The target is bacterial desulfoferrodoxin.

Target sequence: MAKRFFRCNSCGNIIGVIKDGGGPLVCCGQPMQELKANTTDAAQEKHVPVVTVTGSNVKVCVGSVAHPMLAEHFIEWIHLETKKGAQMAHLQPGDKPEAEFSLAPGDEAIAAYAYCNLHGLWKADA

Starting minibinder sequence: REEDYEITAFMFNDKYDYELRFDSLDEALRYVDEYYTDATHVIIVAFYKDGSSEVLREWWQEPR

Predicted starting complex, target first:
Amino acid sequence: MAKRFFRCNSCGNIIGVIKDGGGPLVCCGQPMQELKANTTDAAQEKHVPVVTVTGSNVKVCVGSVAHPMLAEHFIEWIHLETKKGAQMAHLQPGDKPEAEFSLAPGDEAIAAYAYCNLHGLWKADA
Amino acid sequence: REEDYEITAFMFNDKYDYELRFDSLDEALRYVDEYYTDATHVIIVAFYKDGSSEVLREWWQEPR
Repeated sequence: MAKRFFRCNSCGNIIGVIKDGGGPLVCCGQPMQELKANTTDAAQEKHVPVVTVTGSNVKVCVGSVAHPMLAEHFIEWIHLETKKGAQMAHLQPGDKPEAEFSLAPGDEAIAAYAYCNLHGLWKADA
Repeated sequence: REEDYEITAFMFNDKYDYELRFDSLDEALRYVDEYYTDATHVIIVAFYKDGSSEVLREWWQEPR
């Protein structure tokens, strides 16, 4: 199943759903907004992740043209969805807009997500 | 008693969060020891069919 992410528009909390029990997701007294990947009108070449699998190594670059990594405009995290679960790399301004992940035996990359603090959630299949 | 459950290992270091599902506690412990040696904090949780959960193991370690 595709990963679902939600944001609170009041405080900025972002969550990813590990197990969906079907209850409502509320933060700061209001429903959280589901982040829909690839729906923001912004440069796709700087936002859509590029996934490269070499053996057990998975490299994710954001995007085919490097995204800015400035305090006011950067990729906050890269999330890799896999057959056995998930991995997330946390990024800071000044980092390269990329992450490398190692897969354990029996695991397999499915999709990568990237979150831009200004332009939202972006996804590419592995 | 009921044994319909899922084991998930949550593992963390300064840069990465890892979340992996396993068939048993023994399998999870083996994978963490062999493949996730960069983790500094490990939490292994059983999620039961009735919606309850239980922390089976939790520890801190030095990465290698």

Every structure and binding outcome here is a computed prediction, not a measurement.

The first variant puts glutamate in place of the binder's Tyr16 and tryptophan in place of Arg21. Predicted affinity turns out far lower. Both positions lie on the binder's second strand, which pairs with the target's backbone. Tyr16 rests against target Ala89 and Phe101 and hydrogen-bonds to the backbone of Glu100, while Arg21 bonds to the backbone of target Lys83 and Lys84. The variant has no reliable bound arrangement. Negative charge near Glu100 or the bulk of tryptophan could be responsible, and the starting sequence remains the working design.

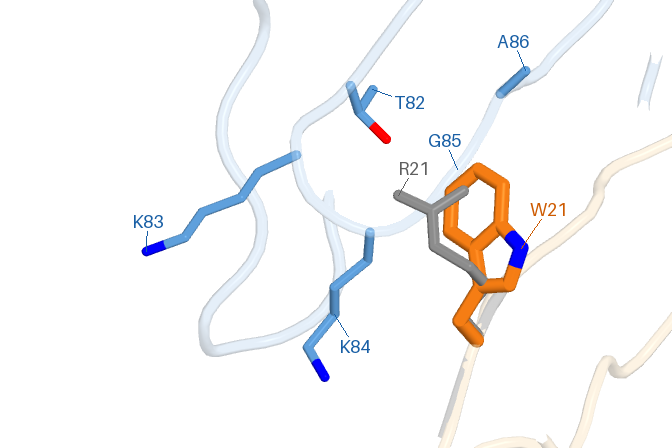
Tryptophan (orange) in place of Arg21 (gray), overlaid on the earlier pose beside target Lys83 and Lys84 (blue). These views use one predicted model apiece and draw its polar contacts as dashes; only those that persist from model to model count as bonds in the text.

Arginine in place of Lys15, with lysine in place of Tyr16, is predicted to leave complex formation about the same. In the loop before the second strand, Arg15 keeps the backbone bond to target His90, adds another hydrogen bond there and forms a salt bridge with target Asp95. Lys16 preserves the tyrosine's contacts, suggesting that its long hydrocarbon stem can stand in for the ring. Neither swap is kept.

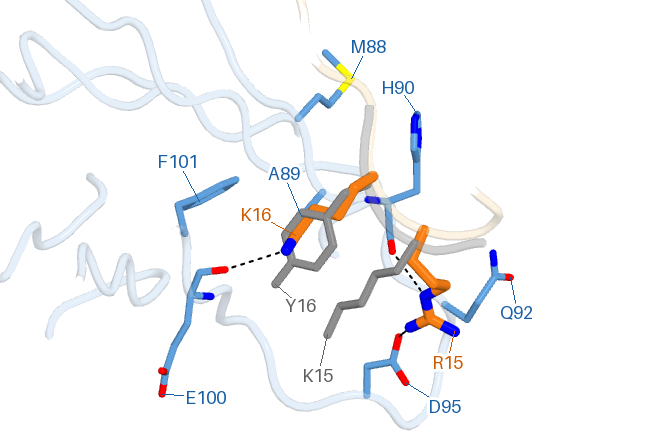
Arginine and lysine in place of Lys15 and Tyr16, near target His90, Asp95 and Phe101.

The variant with isoleucine in place of both Phe10 and Val55 is modelled to bind more tightly than the working design. On the first strand, Ile10 meets target Ile18 as phenylalanine did, while Ile55, on the fourth, makes no lasting target contact. Binder Tyr35 also gains contact with target Ala104. The branched side chain may fit Ile18 better, though the two swaps cannot be credited separately. This becomes the working design.

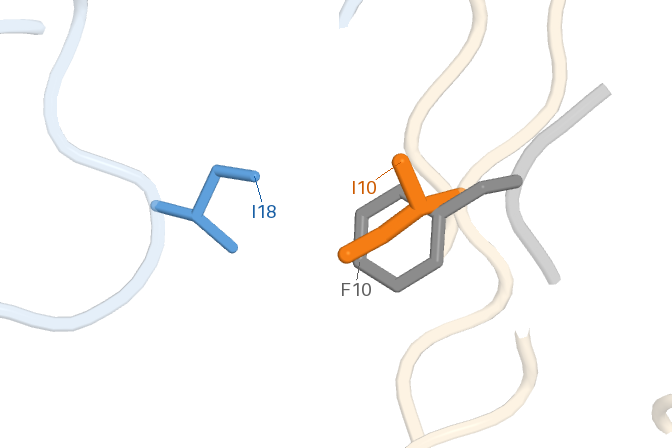
Isoleucine in place of Phe10, beside target Ile18.

For serine in place of Glu19 and alanine in place of Arg21, binding is expected to fall sharply. In the working design, Glu19 on the second strand lies against target Ala86, pairs with its backbone and forms a salt bridge with target Lys3. Arg21 continues the pairing at target Lys84. The variant cannot be placed with confidence, perhaps because such small side chains shelter the backbone bonds poorly, and it is dropped.

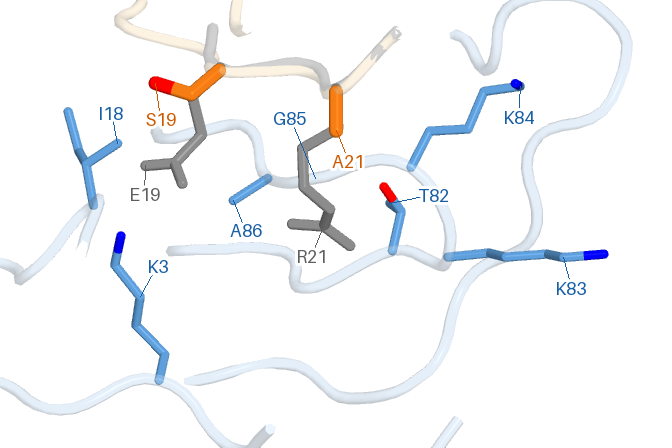
Serine and alanine in place of Glu19 and Arg21, overlaid on the earlier pose near target Lys3, Lys84 and Ala86.

With aspartate in place of Glu6 and asparagine in place of Lys15, the binder is predicted to bind more loosely. Glu6, on the first strand, only grazes target Lys19, and the shorter aspartate has no stable contact. Asn15 keeps the backbone bond to target His90 and engages that residue further. Binder Phe47 gains target Ile18, but binder Asp17 and Tyr36 lose their packing against His90 and Ala104 respectively. These losses may outweigh the gains, and the working design stands.

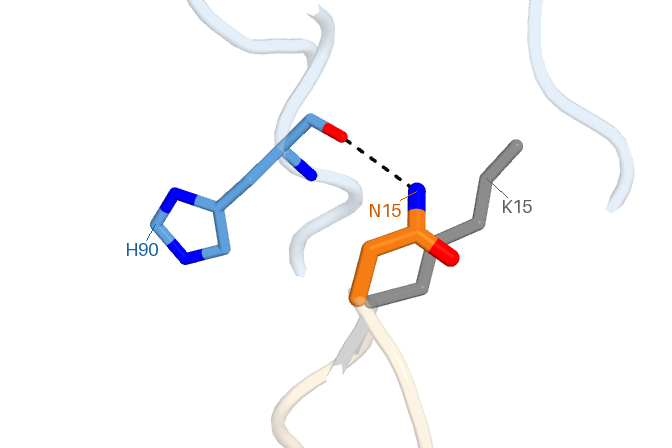
Asparagine in place of Lys15, beside target His90.

With isoleucine in place of Val42 and valine in place of Ala46, computed affinity comes out essentially unchanged. Both swaps enlarge hydrophobic side chains on the third strand. Neither position engages the target consistently before or after, which may explain the indifference, and neither swap is carried forward.

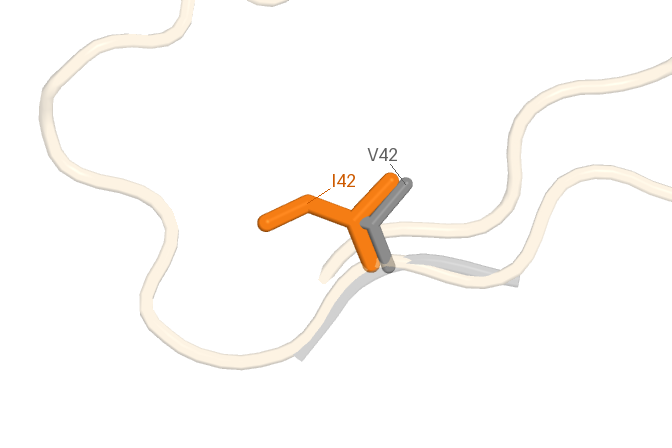
Isoleucine in place of Val42, with no target residue near enough to show.

Valine in place of Glu19, with glutamine in place of Leu20, is predicted to favor complex formation. Val19 gives up the salt bridge to target Lys3 but keeps the backbone bond to Ala86 and now touches target Ile18. Where Leu20 only brushed target Lys84 and Gly85, Gln20 settles against Lys84. Valine suits both a strand and a hydrophobic neighbor, and glutamine may be a better companion for lysine, so either could supply the gain. Both enter the working design.

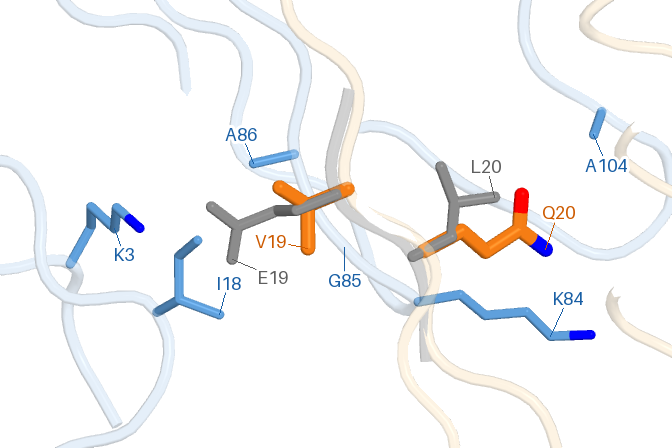
Valine and glutamine in place of Glu19 and Leu20, near target Ile18, Lys84 and Ala86.

The variant with glutamate in place of Gln20 and lysine in place of Arg21 is modelled to bind far less tightly. Gln20 and Arg21 both lean on target Lys84, and Arg21 bonds to the target's backbone there. After the swaps, the binder shifts position and neither new residue holds a target contact. Although both changes look conservative, this end of the strand may be sensitive to added negative charge. The variant is set aside.

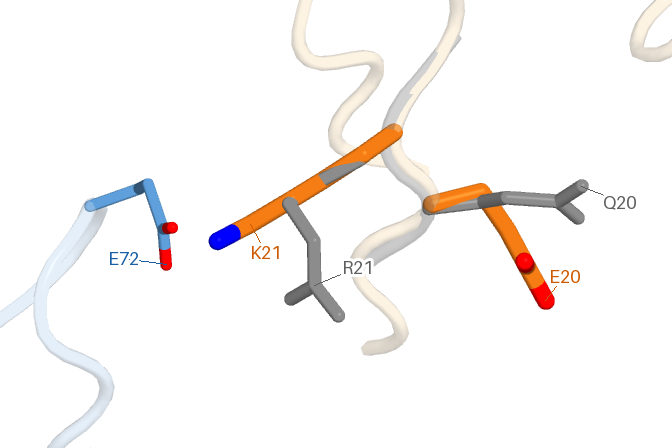
Glutamate and lysine in place of Gln20 and Arg21, with the old binder overlaid on the new pose near target Glu72.

For leucine in place of Tyr18 and tryptophan in place of Tyr35, the prediction is a steep fall in binding. Tyr18, midway along the second strand, lies against target Gln87, and Tyr35, on the helix, covers target Ala104 and Pro105. No dependable complex emerges. Leucine may lack the flat face needed at Gln87, or tryptophan may crowd the target loop. Both tyrosines stay.

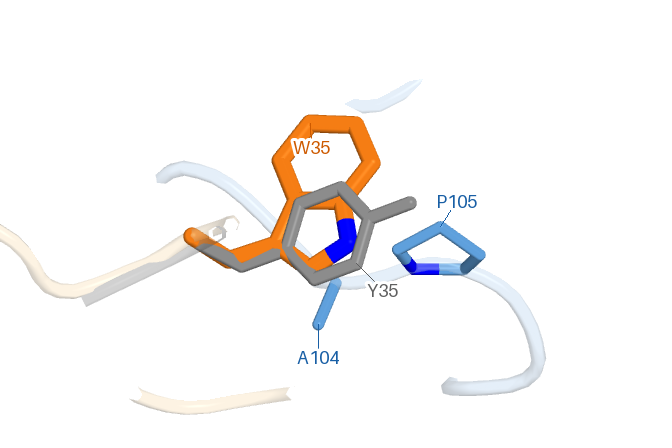
Tryptophan in place of Tyr35, overlaid on the earlier pose beside target Ala104 and Pro105.

With leucine in place of both Asp17 and Tyr18, the binder is expected to bind much more loosely. Asp17 pairs with the backbone of target Met88 and both touches and hydrogen-bonds to target His90. A leucine side chain cannot form hydrogen bonds, and the ring against target Gln87 is again missing. Either loss might explain why the variant finds no convincing position on the target. It is discarded.

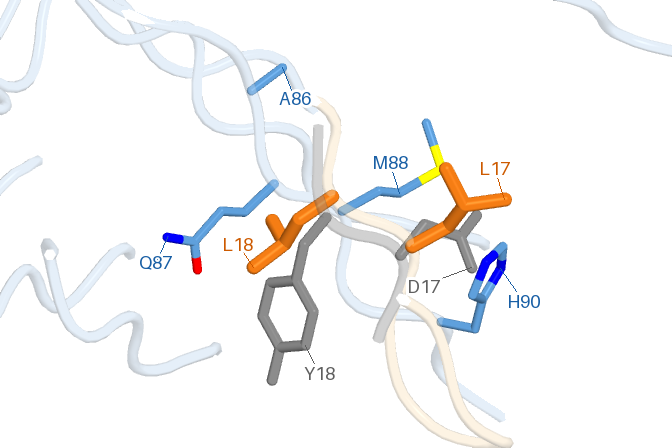
Leucines in place of Asp17 and Tyr18, overlaid on the earlier pose near target Gln87, Met88 and His90.

Predicted affinity with leucine in place of Lys15 and isoleucine in place of Tyr18 proves far lower. The new residues retain the backbone bond to target His90 and the contact with Gln87, and binder Gln20 gains a bond to the backbone of Lys84. The losses lie farther off: binder Tyr31 releases target Pro105, and Tyr35 and Tyr36 leave target Ala104. Tyr18 may therefore help position the helix. Neither swap is adopted.

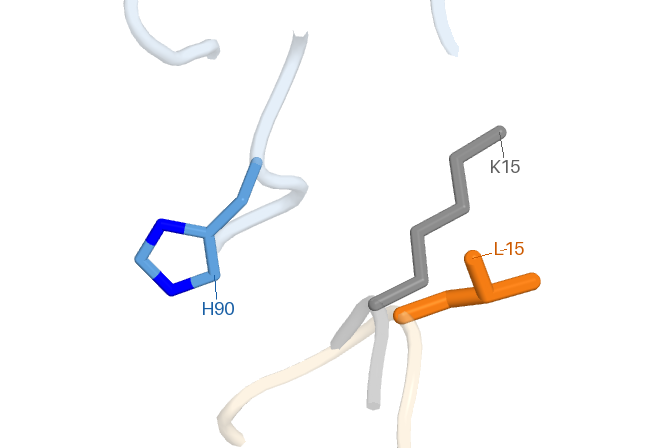
Leucine in place of Lys15, beside target His90.

Leucine in place of Tyr18, with aspartate in place of Phe47, is computed to disfavor complex formation strongly. Phe47, on the third strand, rests against target Lys19. Aspartate could in principle pair with that lysine, but it offers little packing surface, and the variant has no trustworthy bound structure. Because the ring at target Gln87 is also gone, the aspartate's share is unknown. The working design is retained.

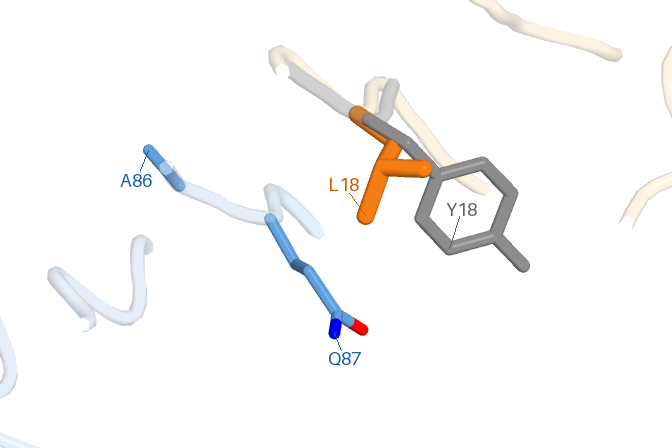
Leucine in place of Tyr18, near target Ala86 and Gln87.

The variant with aspartate in place of Gln20 and arginine in place of Tyr36 is predicted to bind much less tightly. The old residues contact target Lys84 and Ala104 respectively, whereas the new ones cannot be reliably located in a complex. An acid at position 20 again accompanies a large loss despite the nearby lysine, though arginine, in the loop after the helix, may also be a poor match for nonpolar Ala104. Both swaps are dropped.

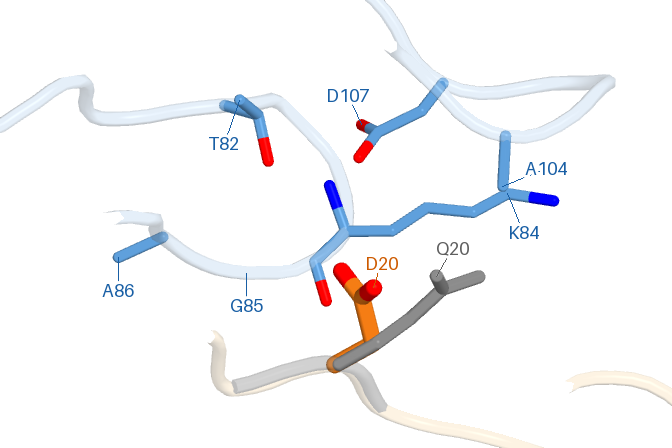
Aspartate in place of Gln20, overlaid on the earlier pose near target Lys84, Ala104 and Asp107.

For glutamate in place of Asp17 and valine in place of Arg21, binding is expected to hold. Glu17 preserves the bonds to target Met88 and His90 and adds packing against Met88. Val21 loses arginine's other contacts but keeps the backbone pairing with target Lys84. That pairing may be what matters most at position 21, unless the two swaps offset each other. The working design does not change.

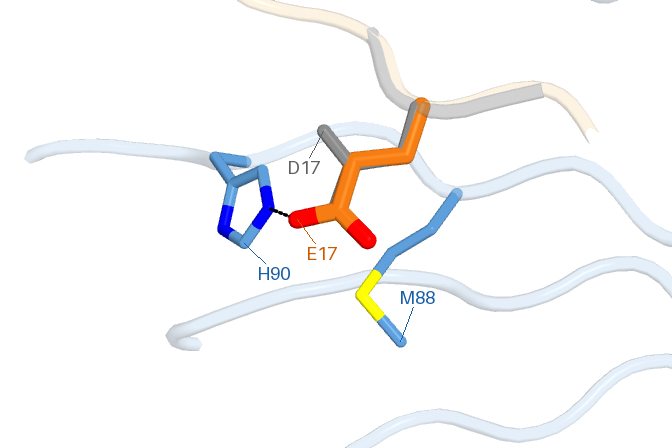
Glutamate in place of Asp17, beside target Met88 and His90.

With arginine in place of both Glu58 and Glu62, the binder is modelled to bind more loosely. These positions, on the fourth strand and the following loop, make no persistent target contact with either side chain. Binder Asp17 loses its packing against target His90, but the contacts do not explain why. The large shift toward positive charge may act at a distance. Both glutamates stay.

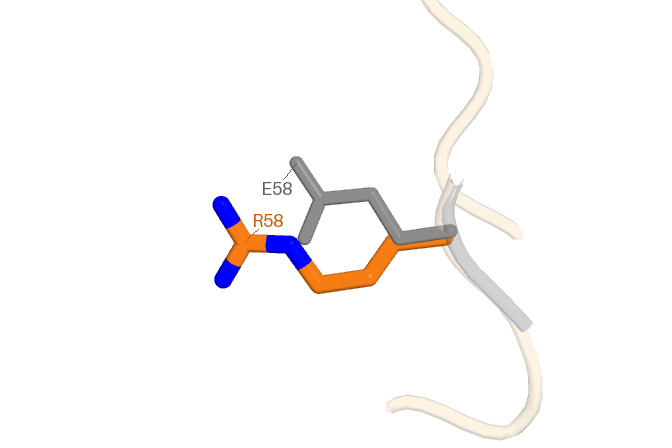
Arginine in place of Glu58, with no target residue near enough to show.

With leucine in place of Gln20 and phenylalanine in place of Tyr31, computed affinity turns out lower. Leu20 only skims target Lys84, Gly85, Ala104 and Asp107. On the helix, Phe31 still meets target Ala104 but lacks the hydroxyl to bond with the backbone of Pro105, and binder Tyr35 slips off Ala104. Both polar groups may be useful, and the variant is not kept.

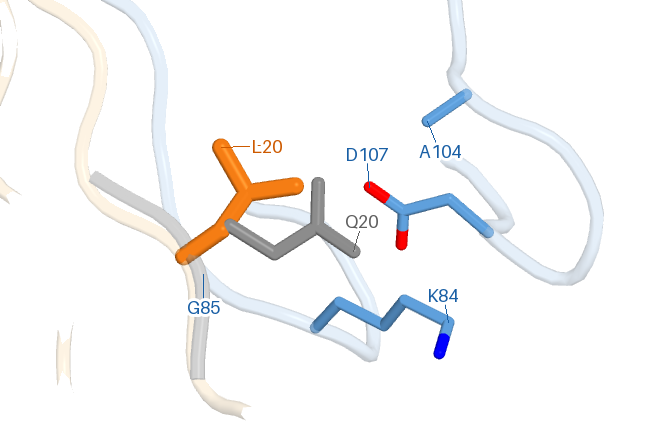
Leucine in place of Gln20, near target Lys84, Gly85, Ala104 and Asp107.

Valine in place of Tyr16, with glutamate in place of Phe47, is predicted to hinder complex formation greatly. Val16 reaches target Ala89 but neither Phe101 nor the backbone of Glu100. Glu47 hardly meets target Lys19 despite its opposite charge, and binder Arg21 loses packing against target Lys84. Shorter reach at position 16 and lost aromatic surface at 47 are both plausible causes. The working design stands.

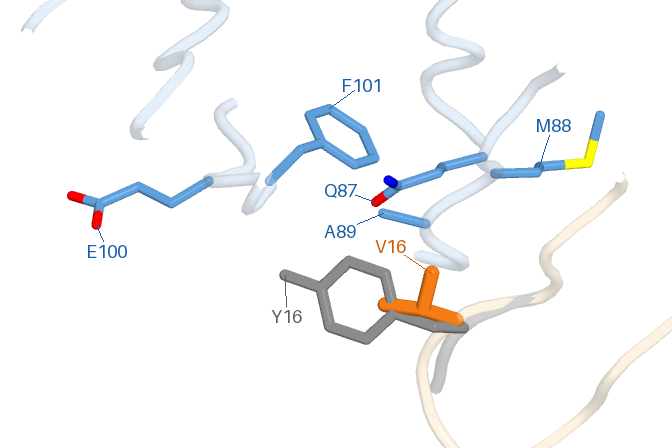
Valine in place of Tyr16, near target Ala89, Glu100 and Phe101.

The best design overall carries isoleucine in place of Phe10 and Val55, valine in place of Glu19 and glutamine in place of Leu20. It is predicted to bind far better than the starting design, with a confidently modelled interface.

Final sequence: REEDYEITAIMFNDKYDYVQRFDSLDEALRYVDEYYTDATHVIIVAFYKDGSSEILREWWQEPR

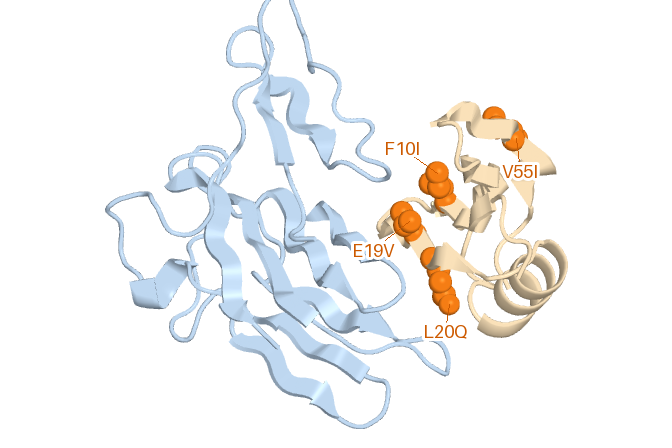
The final complex, with the target pale blue, the binder pale orange and the side chains changed from the start as orange spheres.

The predictions favor a binder whose residues 15 to 21 pair with the target's backbone at His90, Met88, Ala86 and Lys84. Since all swaps come in pairs, the side-chain preferences are inferred. Position 16 appears to need the reach of tyrosine or lysine toward target Phe101, position 17 a hydrogen-bonding aspartate or glutamate for His90, and position 18 tyrosine against Gln87. Valine at 19 with neutral glutamine at 20 is favored, while 21 accepts arginine or, alongside Glu17, valine.

Around this strand, the favored design sets Ile10 and Val19 against target Ile18, Phe47 and Glu6 at target Lys19, and Tyr31, Tyr35 and Tyr36 over the target's Ala104 and Pro105 loop. The predictions argue most consistently against an aliphatic residue at binder position 18, and also against acids at 16, 20 or 47, very small side chains at both 19 and 21, and reversing the charges at both 58 and 62.